The starting design is a 72-residue, three-helix minibinder against FlgB, a flagellar basal body rod protein from Lachnospiraceae. Its first and third helices make most of the contact, lying against the target's helices, with the middle helix adding a small patch.

Target sequence: MGDNKLDFFGNSISLSGRVLDYLWQKNGMIAANIANNDTPGYKSRYMTFEDVLKRNLEQVRGGRSSDIRKAIENTRGVIHTTEQESVRLDGNNVQIEAEYLEQARVQLQYEYQLKLLNSELSQLRMAIKG

Starting binder: DDDDDDDRELDKLEAQLRFLDFFNSPDFDRHLLEAAKRHARASNPEDITEDIVRSFRDFADEAYRRFLRALQ

Computed backbone of the complex, before any changes:
Amino acid sequence: MGDNKLDFFGNSISLSGRVLDYLWQKNGMIAANIANNDTPGYKSRYMTFEDVLKRNLEQVRGGRSSDIRKAIENTRGVIHTTEQESVRLDGNNVQIEAEYLEQARVQLQYEYQLKLLNSELSQLRMAIKG
Amino acid sequence: DDDDDDDRELDKLEAQLRFLDFFNSPDFDRHLLEAAKRHARASNPEDITEDIVRSFRDFADEAYRRFLRALQ
Repeated sequence: MGDNKLDFFGNSISLSGRVLDYLWQKNGMIAANIANNDTPGYKSRYMTFEDVLKRNLEQVRGGRSSDIRKAIENTRGVIHTTEQESVRLDGNNVQIEAEYLEQARVQLQYEYQLKLLNSELSQLRMAIKG
Repeated sequence: DDDDDDDRELDKLEAQLRFLDFFNSPDFDRHLLEAAKRHARASNPEDITEDIVRSFRDFADEAYRRFLRALQ
């Protein structure tokens, strides 16, 4: 009864923590792309997370809450290199305006994910006091 | 033992996954691009992110409120 509620809050909190860690790493990668906008031959990188998370959760569908928590905690973002050919003579394929758009997306996502985490932590504190 | 508790936990996690997908959705992309167009000509490149976030916040707040209602 109380254990199920604490496990449930634990998985939600674990997911929020993994997403925030991913977003922090993704922001660093976007910053690296921006910093290398003038580097000859540079190929931009991007990071994905959601498809890996969904795949890992599907593998534990119907499993125990602890199996789901492990799947969440073991999920990491995956780094990809953009393979598109560049029109630039220096071979660099960074699309600087797209990188700033992605930076704004990550900042917005981080803000709302943090709001969600704070709400989850508040709910956990109330459950523990009982 | 309890399939109902597992179903509720999975439903809530799936709702969180849909919330994550929102930030990569075509609707989000469209609104983000429109916000960028309003600010890109006048803004320093390093300021583009902050200007976009400020302009976009009402849309993001509404989406967050819809997400919270869906959790209930």

Hydrophobic binder side chains cover target Leu15, Leu108 and Tyr112, while salt bridges reach target Lys54, Arg61, Arg105, Glu111 and Lys115. No experiments stand behind the structures or binding outcomes here; all are predictions. Each variant is compared with the parent sequence, the best design so far, and its swaps carry forward only if it improves on that parent.

## Variant 1: D29T+L32I+V53K

Under D29T+L32I+V53K, the interface is predicted to weaken. Binder Lys53 gains a salt bridge to target Glu111, but the hold on target Arg105 thins: Thr29 replaces a salt bridge with a hydrogen bond, and Ile32 no longer reaches it. This variant alone cannot apportion the blame.

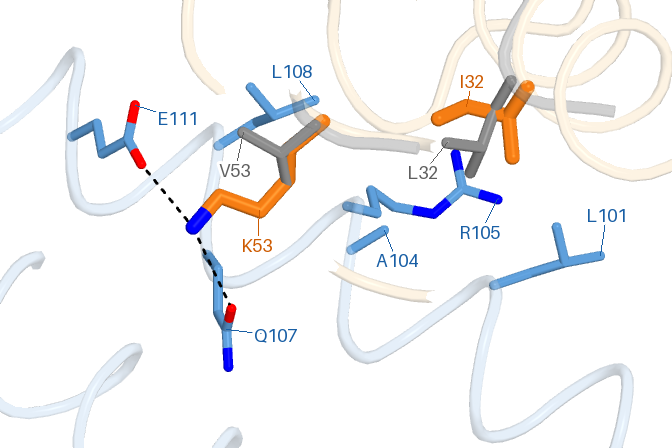
V53K and L32I near target Leu101, Arg105 and Glu111, with old side chains gray, new ones orange and target residues blue. Here and below, any dashes link polar atoms that lie close in one sampled model; only those that persist from model to model count as bonds in the text.

## Variant 2: L10M+F28A+V53K

L10M+F28A+V53K likely makes a tighter binder, and all three swaps are kept. Binder Leu10 has no lasting contact, whereas the longer, flexible Met10 nestles among target Leu57, Val60, Arg61 and Ile68. Lys53 adds a hydrogen bond to target Gln107 and contact with Ala104. Together these gains may outweigh Ala28 letting go of target Arg105.

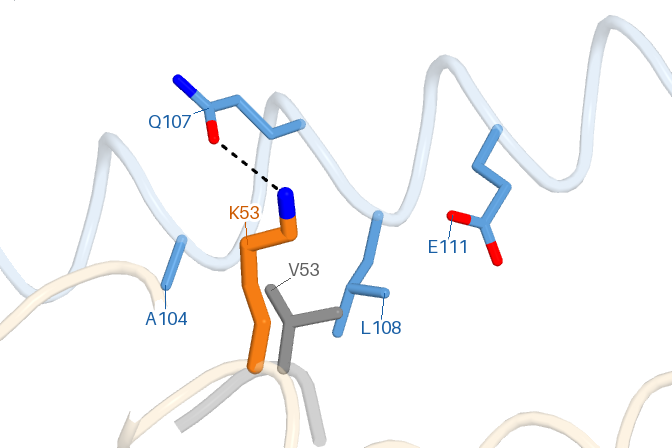
V53K beside target Ala104, Gln107, Leu108 and Glu111.

## Variant 3: E9R+Q16K+F23V

The predicted effect of E9R+Q16K+F23V is strongly unfavorable. Binder Phe23 spreads across target Leu108, Gln109 and Tyr112, but the small Val23 meets only Arg105. Arg9 loses hydrogen bonds to target Asn11 and Ser65, while Lys16 forms a salt bridge with target Glu120. The missing ring is a plausible culprit, though not an isolated one.

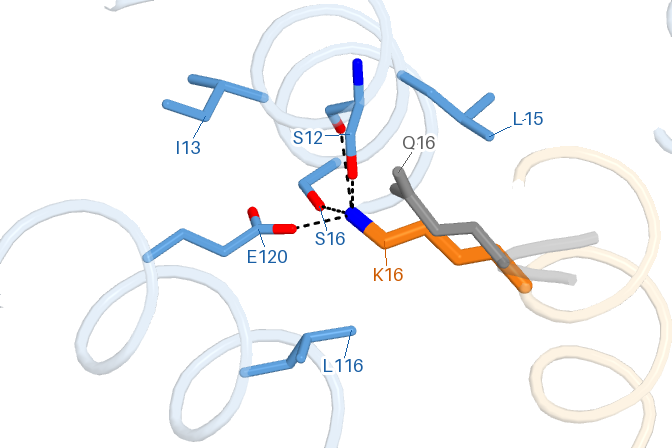
Q16K among target Ser12, Ser16 and Glu120.

## Variant 4: I52T+K53V+Y64F

With I52T+K53V+Y64F, the modelled interface becomes weaker. Binder Val53 cannot hydrogen-bond to target Gln107, and Phe64 lacks the hydroxyl that bonds to the target backbone at Lys115 and Leu116. Thr52 still meets target Ala104, but with a more polar surface. Any of these could contribute.

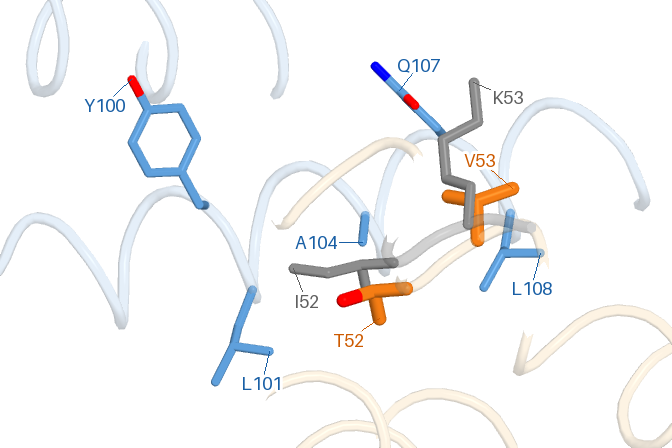
K53V and I52T near target Ala104, Gln107 and Leu108.

## Variant 5: K12R+D21E+T49I

K12R+D21E+T49I is expected to tighten binding and becomes the parent sequence. Where binder Lys12 simply rests against target Ser12, Arg12 hydrogen-bonds to it and reaches target Phe8 and Glu120. Ile49 trades a hydrogen bond to target Gln103 for hydrophobic contact with Tyr100. These gains may offset the salt bridge to target Lys54 that Glu21 lacks in this model.

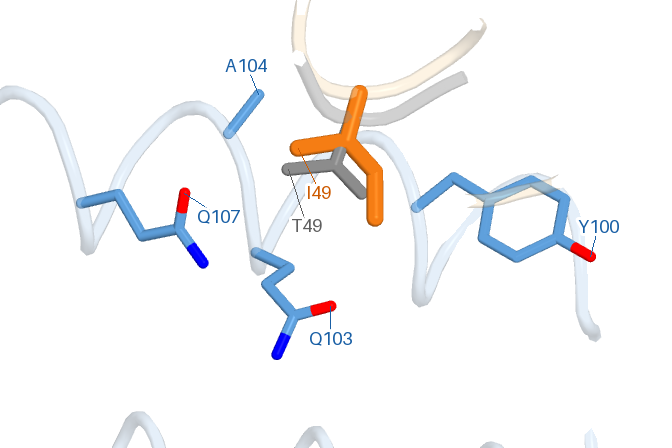
T49I beside target Tyr100, Gln103 and Ala104.

## Variant 6: E9Q

E9Q is computed to be neutral for binding. Binder Gln9 keeps glutamate's hydrogen bonds to target Asn11 and Ser65 and its contact with Phe8, suggesting that the negative charge is dispensable.

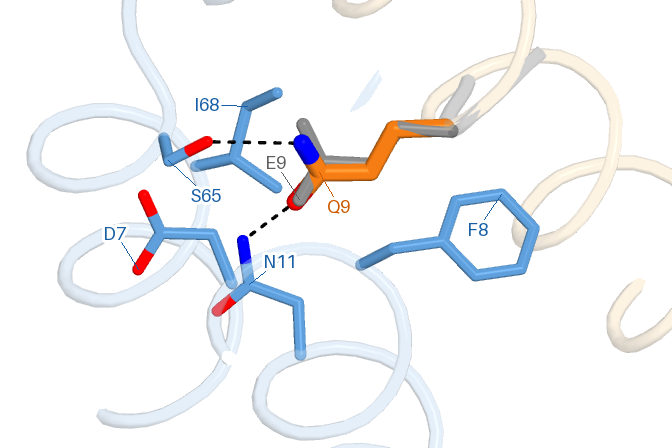
E9Q near target Phe8, Asn11 and Ser65.

## Variant 7: L17M+L33N+F56D

Under L17M+L33N+F56D, the predicted interface weakens. Binder Asp56 abandons target Leu108, Asn33 only grazes target Leu101, and Met17 keeps target Leu53 and Lys54 but loses Glu50. The two polar replacements are probably poor partners for the target's greasy leucines.

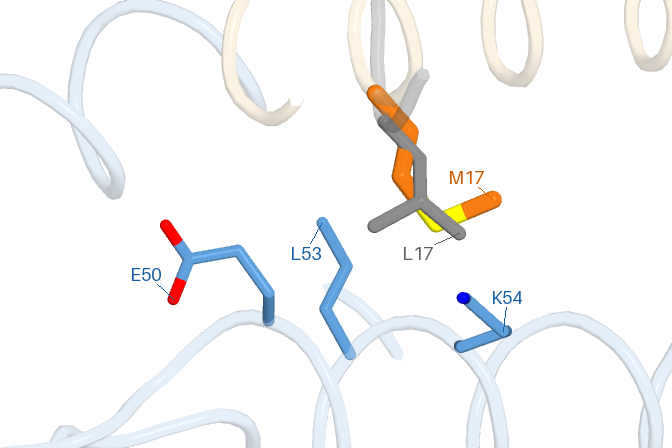
L17M beside target Glu50, Leu53 and Lys54.

## Variant 8: D2E+L13E+A60G

D2E+L13E+A60G likely makes a looser binder. Binder Glu13 puts a charge against target Leu15 and Leu57 and loses Ile72, while Gly60 lacks the methyl that rests on target Tyr112. Both plausibly erode hydrophobic contact. Binder position 2 stays off the interface.

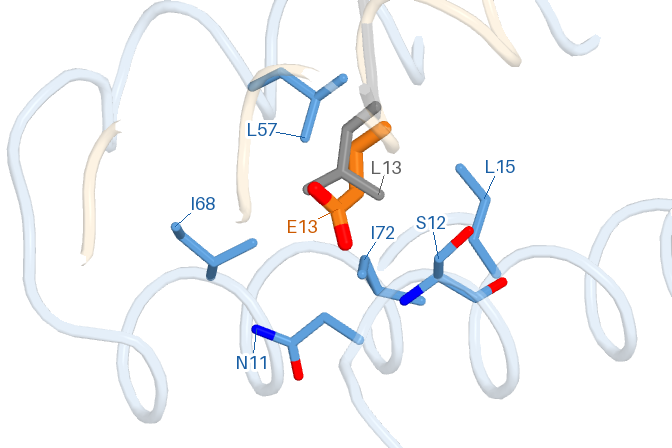
L13E among target Leu15, Leu57 and Ile72.

## Variant 9: E21D

The predicted effect of E21D is neutral. Binder Glu21 leans on target Glu50; the shorter Asp21 loses that contact and leaves the two negative charges close. This harmless reversal suggests that variant 5 owes its gain to Arg12, Ile49 or both.

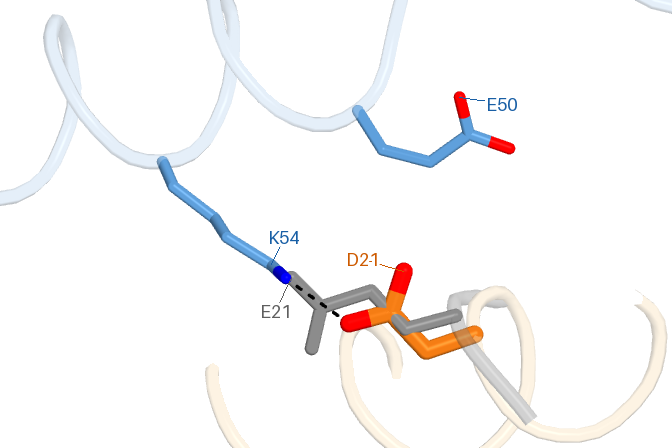
E21D near target Glu50 and Lys54.

## Variant 10: L17N+I49W+E50A

With L17N+I49W+E50A, the interface is expected to weaken. Binder Asn17 bonds to the target backbone but loses target Lys54 and sets a polar group against Leu53. Bulky Trp49 keeps target Tyr100 yet leaves Gln103 and Ala104 for Leu101, perhaps a poorer fit. Ala50 gives up only a glancing touch on target Gln107.

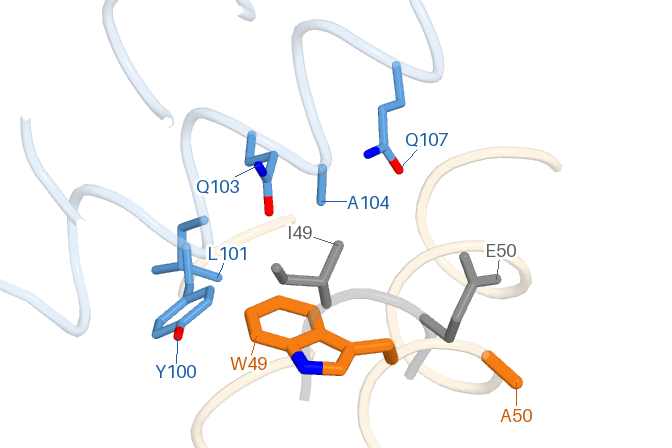
I49W and E50A near target Tyr100, Leu101 and Gln107.

## Variant 11: L20R+E21W+R57H

L20R+E21W+R57H is predicted to loosen binding. Binder Arg20 gains a salt bridge to target Glu50 but loses Phe49, and Trp21 finds no stable partner. His57 exchanges a salt bridge with target Glu111 for a hydrogen bond to Tyr112. The new polar contacts apparently fail to cover the losses.

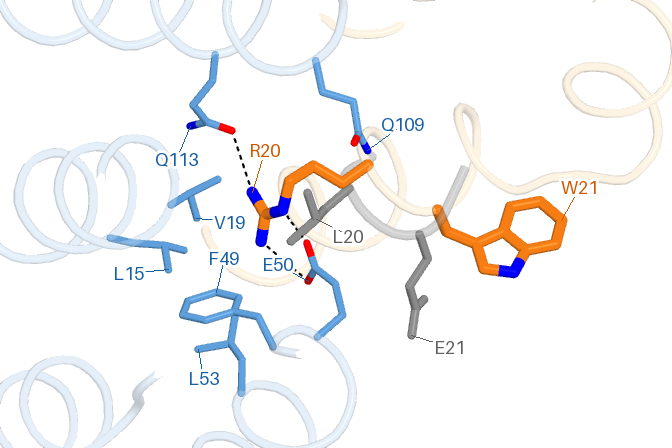
L20R and E21W near target Val19, Phe49 and Glu50.

## Variant 12: E9K

E9K comes out neutral for predicted binding. Binder Lys9 retains target Phe8 but drops the hydrogen bonds to Asn11 and Ser65, so those bonds seem to matter little.

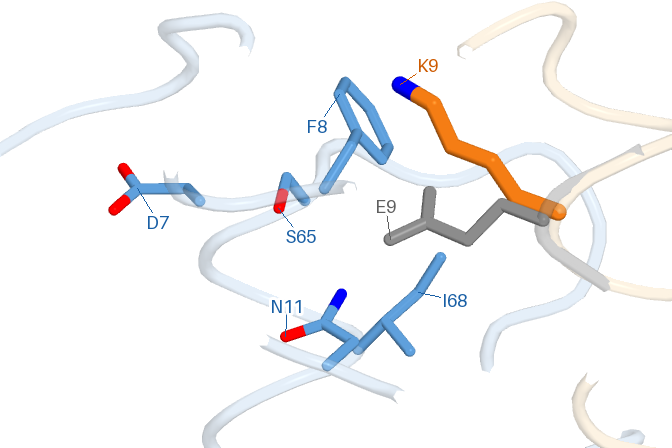
E9K beside target Phe8, Asn11 and Ser65.

## Variant 13: D58P

Under D58P, the computed interface becomes stronger, and the swap joins the parent sequence. Neither Asp58 nor Pro58, in the binder's third helix, holds a target contact. Proline usually disrupts helices, and the contacts do not explain this gain.

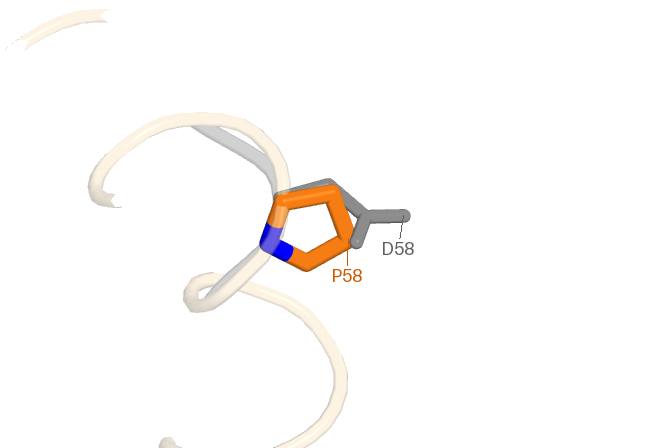
D58P, with no target residue near enough to draw.

## Variant 14: D29T

D29T likely leaves the binder neither tighter nor looser. Its salt bridge to target Arg105 again becomes a hydrogen bond, which seems sufficient. With Lys53 already in the parent sequence, suspicion for variant 1 shifts toward L32I, although the backgrounds differ.

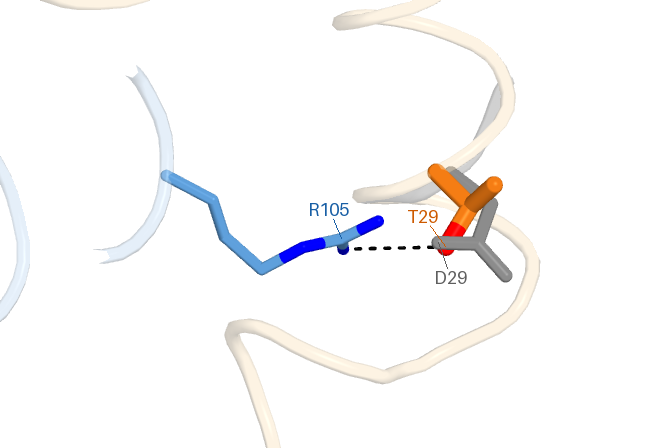
D29T beside target Arg105.

## Variant 15: M10Y+Q16Y+A60S

The modelled effect of M10Y+Q16Y+A60S is strongly unfavorable. Binder Tyr16 gives up glutamine's hydrogen bonds to target Ser12, Ser16 and Glu120, bonding to Gln113 instead. Tyr10 loses target Val60, and Ser60 slips off target Tyr112. Rigid rings may fit poorly where the parent has flexible side chains.

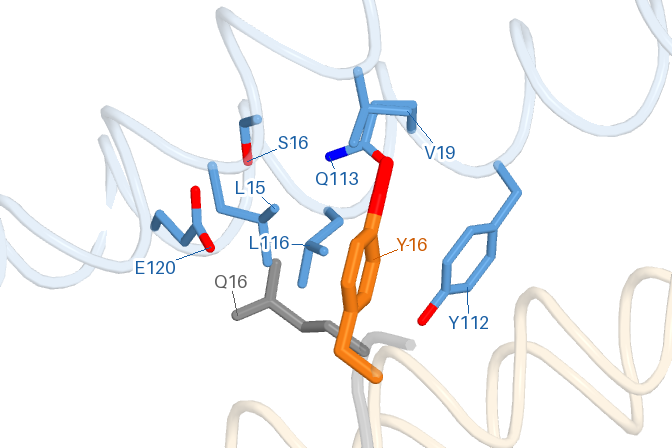
Q16Y among target Ser16, Gln113 and Glu120.

## Variant 16: R8H+L20K+E21P

With R8H+L20K+E21P, the predicted interface becomes far weaker. Binder Lys20 pairs with target Glu50 but leaves Val19 and Phe49 and approaches the positive Lys26. Pro21 loses target Glu50 and Lys54 and may distort the binder's first helix. His8, like Arg8, only brushes target Phe8.

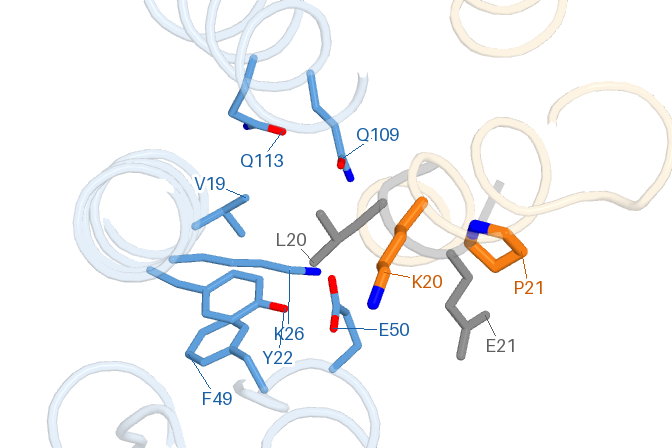
L20K and E21P near target Val19, Lys26, Phe49 and Glu50.

## Variant 17: D5T+E14Y+K53D

D5T+E14Y+K53D is expected to make a looser binder. Binder Asp53 loses the hydrogen bond to target Gln107 and faces Glu111 with a like charge in place of a salt bridge. Tyr14 forfeits the bridge to target Arg61, while binder position 5 remains out of contact. Poorer charge matching is a reasonable explanation.

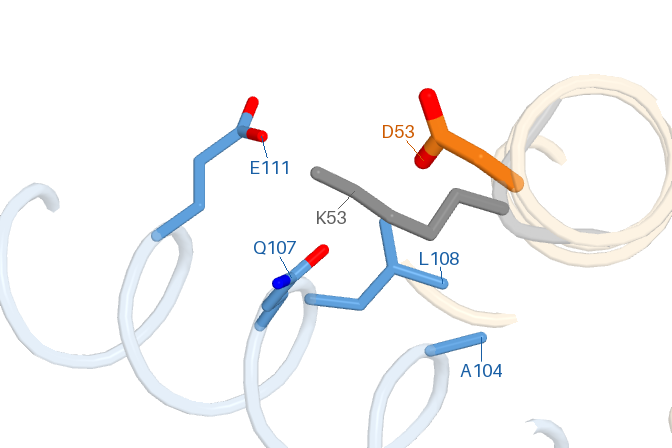
K53D beside target Gln107, Leu108 and Glu111.

## The final design and what FlgB wants

The best design is variant 13, which carries L10M+K12R+D21E+F28A+T49I+V53K+D58P and is predicted to bind far better than the start.

Final binder: DDDDDDDREMDRLEAQLRFLEFFNSPDADRHLLEAAKRHARASNPEDIIEDIKRSFRPFADEAYRRFLRALQ

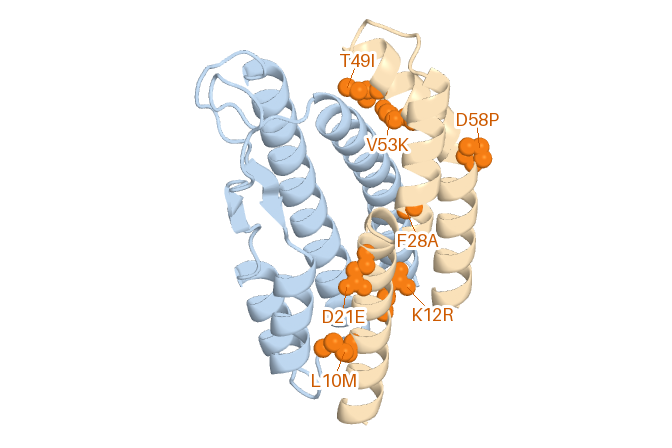
The final complex, with the target pale blue, the binder pale orange and side chains that differ from the start as orange spheres.

The predictions favor a broad hydrophobic face, though most positions change only in combination. On the binder's first helix, that means flexible Met10 near target Val60, leucines at 13, 17 and 20, and aromatic Phe23 over target Leu108 and Tyr112. Binder Leu32, Leu33, Ile49, Phe56 and Ala60 extend this face along the target from Tyr100 to Tyr112.

Around it, they favor matched polar partners: binder Arg12 and Gln16 near target Ser12 and Glu120, Lys53 and Arg57 facing target Glu111, Glu14 facing target Arg61, and Tyr64 bonding to the target backbone. Binder positions 9, 21 and 29 tolerate the single swaps tried, and Pro58 helps for reasons unknown.

They argue against putting charges at binder positions 13, 20 or 56, shrinking Phe23, crowding position 16 with a ring, or placing an acid at 53. In these models, a new salt bridge is no assurance of better binding when hydrophobic contact is lost along with it.